Engineer: The target is adenylylsulfatase HINT1 from Arabidopsis thaliana: MSHRVSILSSHFSPASAVMASEKEAALAATPSDSPTIFDKIISKEIPSTVVFEDDKVLAFRDITPQGPVHILLIPKVRDGLTGLSKAEERHIDILGRLLYTAKLVAKQEGLAEGFRIVINDGPQGCQSVYHIHVHLIGGRQMNWPPG

The starting design is a 65-residue minibinder: QSALDRRMLAKLMRLQKAYEAKAKAAKSEEEAERYEKEFMKQIDLLIAEYKREKKKLEKAKKKKQ

Backbone model:
């Protein structure tokens, strides 16, 4: 029994096996192409207040607004953009389009006195939907520092 | 925006807040994935309820005409 339990115990501790298994499960379980609530908003399966839409970007009002104007801007095709930290060079165009659209929407919403753009990334960034989204917040005095 | 839509958005808001609290408290990637799957299941149930209620309202509206 060269592969028997005693050999495994002598060169592979139970704690090491558990850690390796958990790491492999965590990698397999990372947020990826699983549907999110934003996919249901894009498909119109749930209602939203859309303020801008073209072939690449959807902008709609946040249901829990943090100011008189709080809009989310998302790519209609996620393309692996679960968050900003997952961006690759091929995503530069859609990222630029998101920011440019935020500027257009800010004008539509009358935010001439200023606004704030936020992209939450990962757990410490308070990201809860793993489909990249840009927050546009305005219509009030924003505080500094953020957070 | 109809009364049905407002009720749907209110339910969605409560569901999202509950999910955010659980996601923030997650202690492992496995636990976070489980909470996300539970959240999406609740969203699908809410969508099914919304669609059924919308059909009922449309049929009742036609009967009154």
């Amino acid at each position: 029994m060269s592969h028997r339990v005693s050999i495994l115990s002598s060169h592979f501790s139970p704690a090491s096996a558990v850690m390796a298994s958990e790491k492999e499960a965590a990698l397999a379980a990372t947020p990826s192409d699983s549907p999110t609530i934003f996919d249901k908003i894009i498909s119109k399966e749930i209602p939203s207040t859309v303020v801008f839409e073209d072939d690449k970007v959807l902008a709609f009002r946040d249901i829990t607004p943090q100011g008189p104007v709080h809009i989310l801007l998302i790519p209609k095709v996620r393309d692996g953009l679960t968050g900003l930290s997952k961006a690759e060079e091929r995503h530069i165009d859609i990222l630029g389009r998101l920011l440019y659209t935020a500027k257009l929407v800010a004008k539509q919403e009358g935010l001439a006195e200023g606004f704030r753009i936020v992209i939450n990334d990962g757990p410490q960034g308070c990201q809860s939907v793993y489909h990249i989204h840009v927050h546009l917040i305005g219509g009030r005095q924003m505080n500094w520092p953020p957070g | 925006q109809s009364a049905l839509d407002r009720r749907m958005l209110a339910k969605l808001m409560r569901l999202q807040k509950a999910y955010e609290a659980k996601a923030k408290a997650a202690k492992s990637e496995e636990e976070a994935e489980r909470y996300e799957k539970e959240f999406m299941k609740q969203i699908d149930l809410l969508i099914a309820e919304y669609k059924r209620e919308k059909k009922k309202l449309e049929k009742a509206k036609k009967k009154k005409q």

What does the site look like?

Analyst: It is mostly loops. The target offers nonpolar side chains at Ile37, Ile46, Pro47 and Ile63, charges at Arg4, Lys40 and Glu45, and a stretch from Cys126 to Tyr130. Every structure and effect on binding here is a computed prediction, not a measurement.

Engineer: Each variant edits the best binder so far, the parent sequence. What does Leu12Phe/Ile43Asp do?

Analyst: Leu12 sits in helix 1 and Ile43 in helix 2, with no assignable contacts because the starting design has no reliable placement. The result is a predicted loss. The variant has no reliable placement either, so contacts cannot explain it.

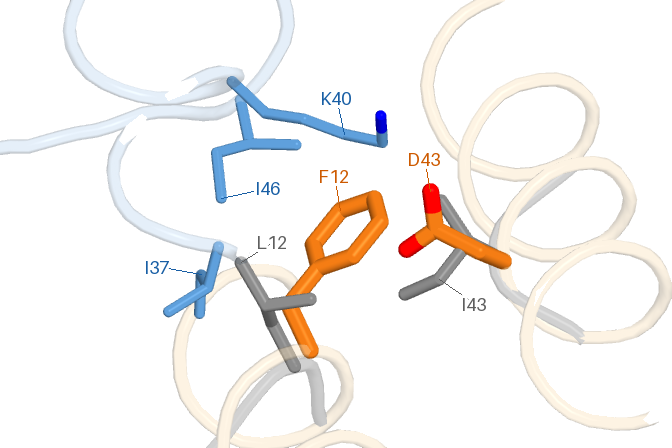
Leu12Phe/Ile43Asp beside target Ile37, Lys40 and Ile46, with old side chains gray, new ones orange and target residues blue. These views use one predicted model apiece and draw its polar contacts as dashes; the text follows the consensus of the predictions, so the two can differ.

Engineer: And Lys17Arg/Lys24His/Ala32Phe?

Analyst: The lysines are in helix 1 and the alanine in helix 2, again without known partners. Predicted affinity is far higher, and this becomes the parent sequence. Arg17 rests against target Thr64, His24 hydrogen-bonds to the backbone of target Cys126, and Phe32 meets target Arg4, Ser128 and Tyr130. The phenyl ring plausibly covers surface that alanine cannot reach, though no edit earns the credit alone.

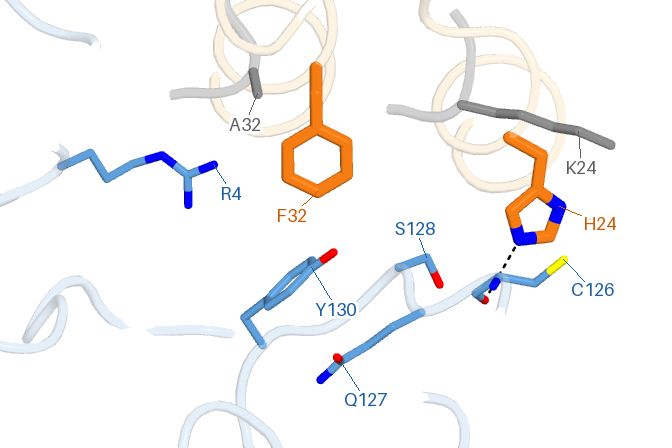
Ala32Phe and Lys24His with target Arg4, Cys126, Gln127, Ser128 and Tyr130.

Engineer: What about Leu12Met/Met13Ser/Glu33Asn?

Analyst: Leu12 touches target Ile37 and Ile63, Met13 touches target Ile63 and Thr64, and Glu33 grazes target Arg4. Predicted affinity hardly moves, so the parent sequence stays. Met12 meets target Ile46 and Ile63, while Ser13 hydrogen-bonds to the backbone of that Ile63, and Asn33 to target Arg4, Val5 and Ser6. These bonds may merely replace bonds to water.

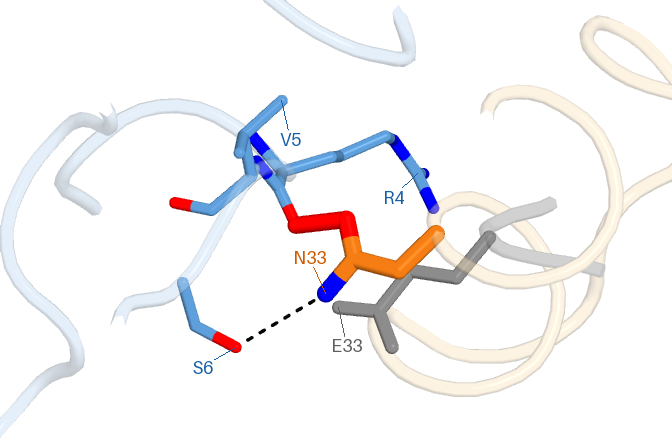
Glu33Asn with target Arg4, Val5 and Ser6.

Engineer: How does Leu12Tyr/His24Glu/Ile47Phe fare?

Analyst: Leu12 lies against target Ile37 and Ile63, His24 bonds to target Cys126, and Ile47, in helix 2, contacts target Lys40, Glu45 and Ile46. The predicted loss is large, and the binder no longer has a dependable position. The bulkier rings may crowd the nonpolar patch, but their effect cannot be separated from the new charge.

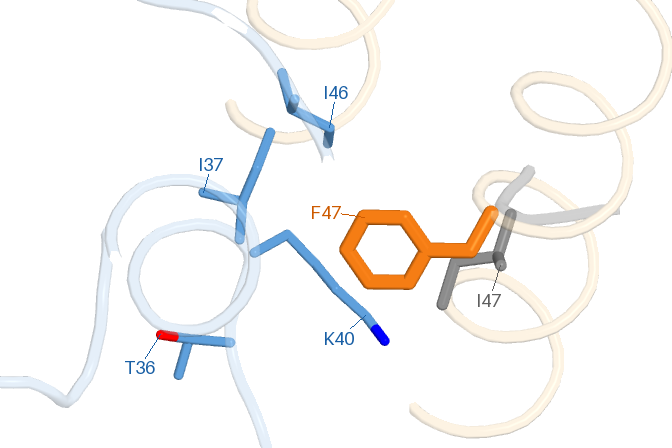
Ile47Phe with target Thr36, Ile37, Lys40 and Ile46.

Engineer: What happens with Leu9Met/Met13Ala?

Analyst: In helix 1, Leu9 touches target Pro47 and Ile63, and Met13 touches target Ile63 and Thr64. The modelled interaction gets stronger, and both edits carry forward. Met9 keeps leucine's partners and adds target Ser48, while Ala13 retains only Ile63. A flexible chain with a small neighbor one turn away may fit these loops better.

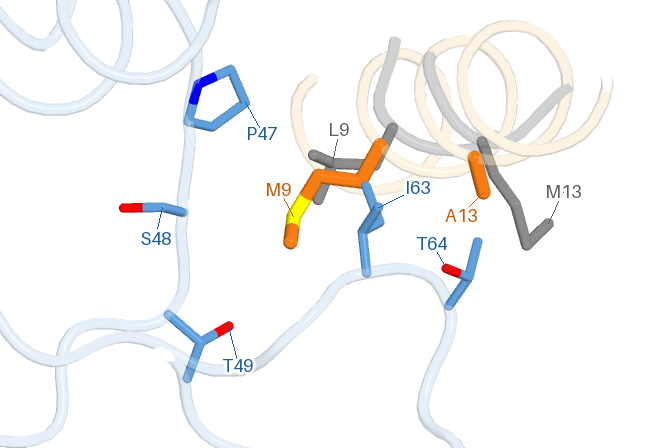
Leu9Met/Met13Ala with target Pro47, Ser48, Thr49, Ile63 and Thr64.

Engineer: And Met9Leu/Arg17Lys/His24Asn?

Analyst: Met9 spans target Pro47, Ser48 and Ile63, Arg17 meets target Thr64, and His24 bonds to target Cys126. The variant is computed to be roughly neutral and is not kept. Leu9 retains only Pro47, Lys17 has no steady partner, and Asn24 touches Cys126 without the hydrogen bond. This suggests that none of the three replaced side chains is indispensable.

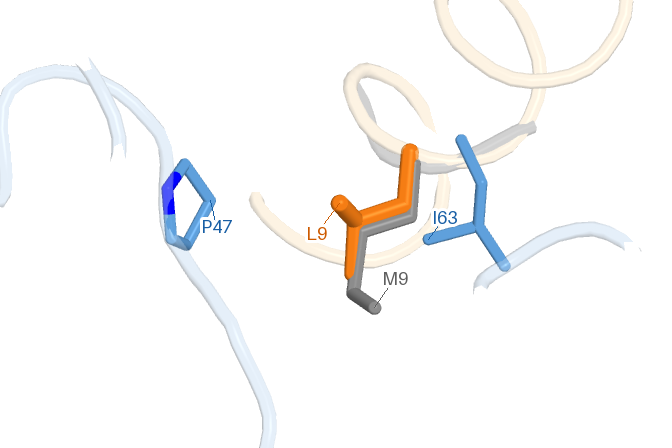
Met9Leu with target Pro47 and Ile63.

Engineer: What does Gln16Met/Glu29Lys/Glu30Lys do?

Analyst: Gln16, in helix 1, hydrogen-bonds to target Thr64, while the helix 2 glutamates have no stable contacts. Predicted affinity is about the same, and the parent sequence stands. Met16 leans on target Ile63, Lys29 reaches target Ala25, Ala29 and Thr30, and Lys30 remains free. Binder Leu12 and Ala13 lose target Ile63, so the changes may cancel.

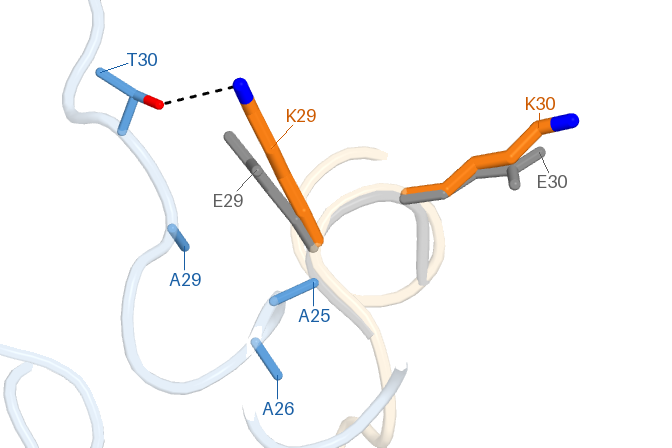
Glu29Lys and Glu30Lys with target Ala25, Ala26, Ala29 and Thr30.

Engineer: How about Ala13His/Arg17Leu?

Analyst: Ala13 touches target Ile63, and Arg17 target Thr64. The pair is computed to be unfavorable. His13 hydrogen-bonds to the backbone of Ile63 and Leu17 still meets Thr64, but binder Met9 loses target Pro47 and Ser48. Accommodating the new pair may pull helix 1 away from that loop.

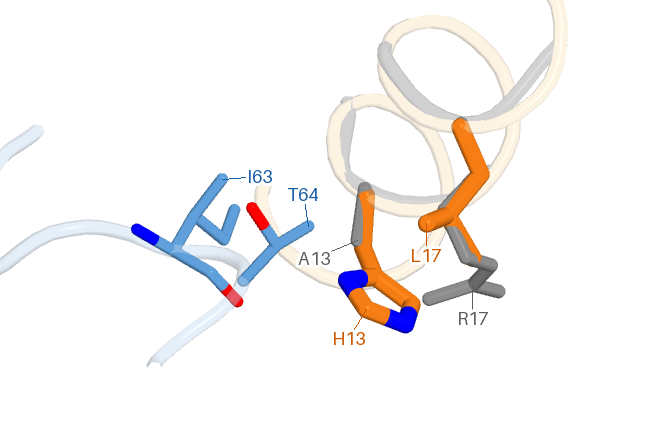
Ala13His/Arg17Leu with target Ile63 and Thr64.

Engineer: And Arg6Ala/Met8Ile/Lys51Arg?

Analyst: In helix 1, Arg6 has no steady partner and Met8 touches target Ile46 and Pro47. In helix 2, Lys51 forms a salt bridge with target Glu45. There is a predicted gain, making this the parent sequence. Ile8 keeps Pro47, while Ala6 and Arg51 make no lasting contact. Elsewhere, binder Gln16, Ile43 and Tyr50 pick up target Ile63, Ile37 and Glu45, respectively. The helices may settle better despite the lost salt bridge, though the responsible edit is unclear.

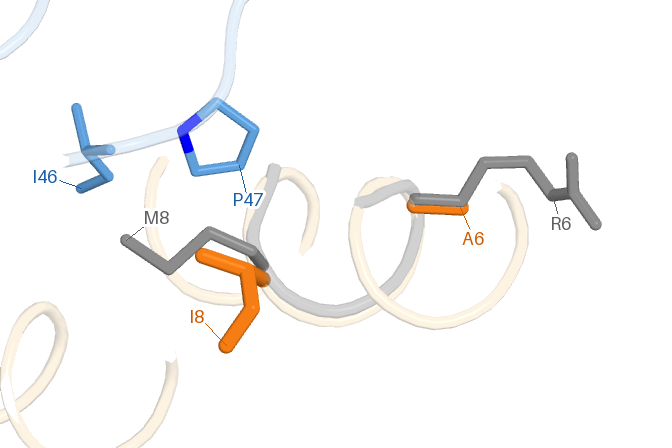
Met8Ile and Arg6Ala with target Ile46 and Pro47.

Engineer: What comes of Met9Leu/Ala13Met/Phe32Ala?

Analyst: Met9 covers target Pro47, Ser48 and Ile63, Ala13 shares that Ile63, and Phe32 lies against target Ser128 and Tyr130. The modelled interaction gets much weaker. Leu9 loses Ser48, Met13 keeps Ile63, and Ala32 touches target Leu8 instead. Binder Gln16 and His24 also lose their hydrogen bonds to the target. Since Leu9 is tolerated in an earlier variant and Met13 in an earlier parent sequence, the missing ring is the likeliest cause, though it is not isolated.

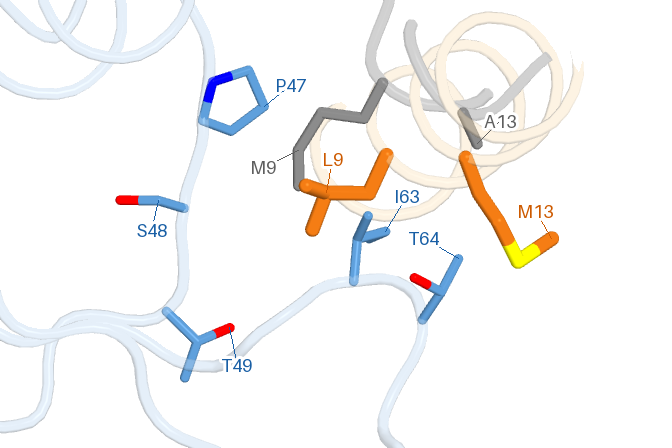
Met9Leu and Ala13Met with target Pro47, Ser48, Thr49, Ile63 and Thr64.

Engineer: What about Asp5Ile/Met40Leu/Ile47Asn?

Analyst: Asp5, in helix 1, touches target Pro47. In helix 2, Met40 rests on target Thr36, Ile37 and Lys40, and Ile47 on target Lys40, Glu45 and Ile46. Predicted affinity is far lower, with no trustworthy placement left. Polar asparagine may suit this packing poorly. Both variants that replace binder Ile47 lose their placement, which hints that it matters, but both carry other edits.

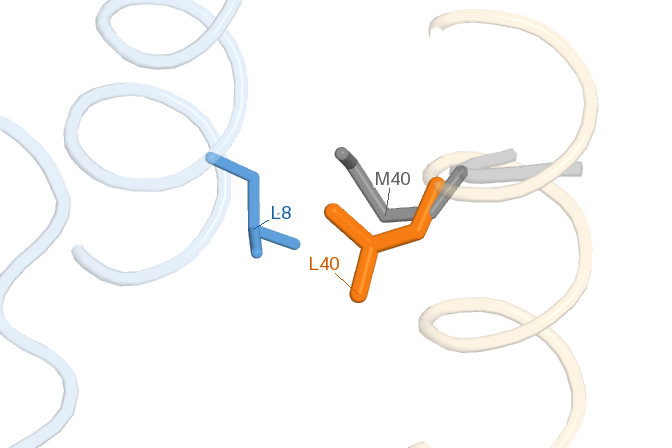
Met40Leu with target Leu8.

Engineer: And Ile8Phe/Glu29Gln/Arg51Lys?

Analyst: Ile8 touches target Pro47, Glu29 now hydrogen-bonds to target Ser2, and Arg51 has no stable partner. This is computed to be strongly unfavorable. Phe8 meets target Ile46 and Pro47, and Gln29 bonds to the backbone of target Arg4, Val5 and Ser6. However, the binder shifts, and its Asp5 and Met9 both lose target Pro47. The new contacts seem to come at the expense of the existing fit.

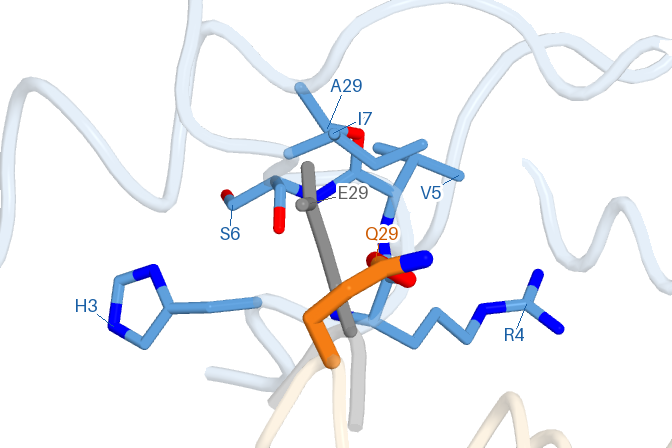
Glu29Gln with target His3 through Ile7 and Ala29.

Engineer: How does Ala13Glu/His24Lys/Glu29Gln compare?

Analyst: Ala13 touches target Ile63, while His24 and Glu29 bond to target Cys126 and Ser2, respectively. The modelled interaction is essentially unchanged, so the edits are dropped. Glu13 keeps Ile63, Lys24 has no steady contact, and Gln29 bonds to target Ser10, perhaps compensating. Binder position 13 apparently need not be tiny.

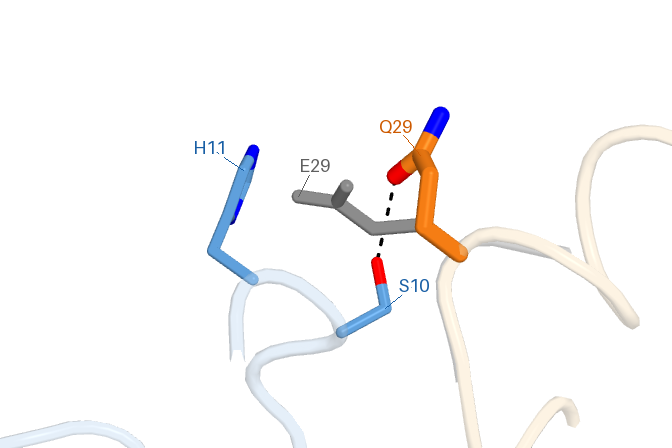
Glu29Gln with target Ser10 and His11.

Engineer: What does Ala23Ser/Glu33Val do?

Analyst: Ala23, in helix 1, only brushes target Ser128, and Glu33 has no lasting partner. Predicted affinity stays about level, and the parent sequence is retained. Ser23 still just brushes Ser128 and Val33 remains free, so both positions are probably peripheral.

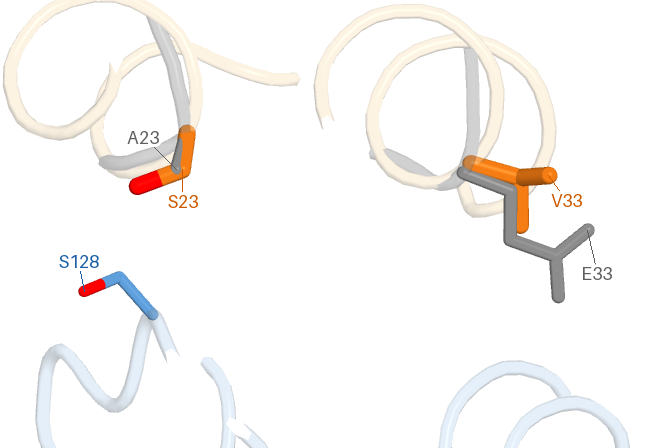
Ala23Ser/Glu33Val with target Ser128.

Engineer: Which design comes out best overall?

Analyst: The one carrying Arg6Ala/Met8Ile/Leu9Met/Met13Ala/Lys17Arg/Lys24His/Ala32Phe/Lys51Arg, with a confidently modelled interface and a large predicted gain over the start: QSALDARIMAKLARLQRAYEAKAHAAKSEEEFERYEKEFMKQIDLLIAEYRREKKKLEKAKKKKQ

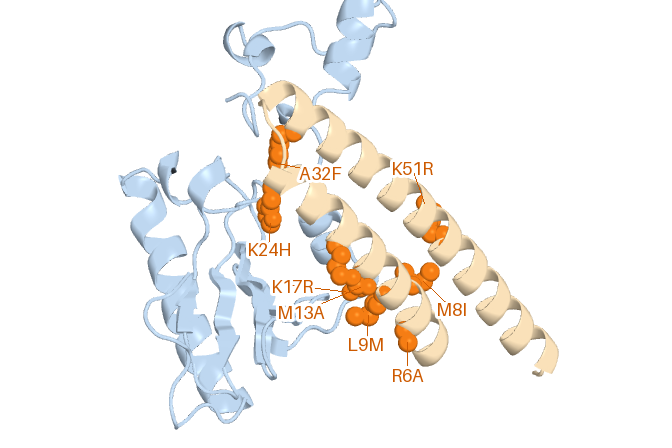
The whole final complex, with the target pale blue, the binder pale orange and side chains that differ from the start as orange spheres.

Engineer: What does this target want from a binder?

Analyst: The predictions favor packing along both helices, although grouped edits leave individual roles inferred. On helix 1, they favor aliphatic side chains at 8 and 9 against target Pro47, with alanine sufficient at 13 against target Ile63. Binder Gln16 and Arg17 meet target Thr64, and binder His24 bonds to target Cys126, but these appear replaceable. Binder Tyr19, never edited, bonds to the backbone of target Ser128.

On helix 2, they favor an aromatic ring at 32 against target Ser128 and Tyr130. They also favor keeping the nonpolar face of binder Phe39, Met40, Ile43, Ile47 and Tyr50, which covers target Ile37, Lys40 and Glu45 through Pro47.

They disfavor combinations that remove the ring at binder position 32, put a bulky or polar residue at 47, or pull binder Met9 off target Pro47. Extra hydrogen bonds to the target's N-terminal stretch bring no predicted gain in these variants, so preserving the packed surface comes first.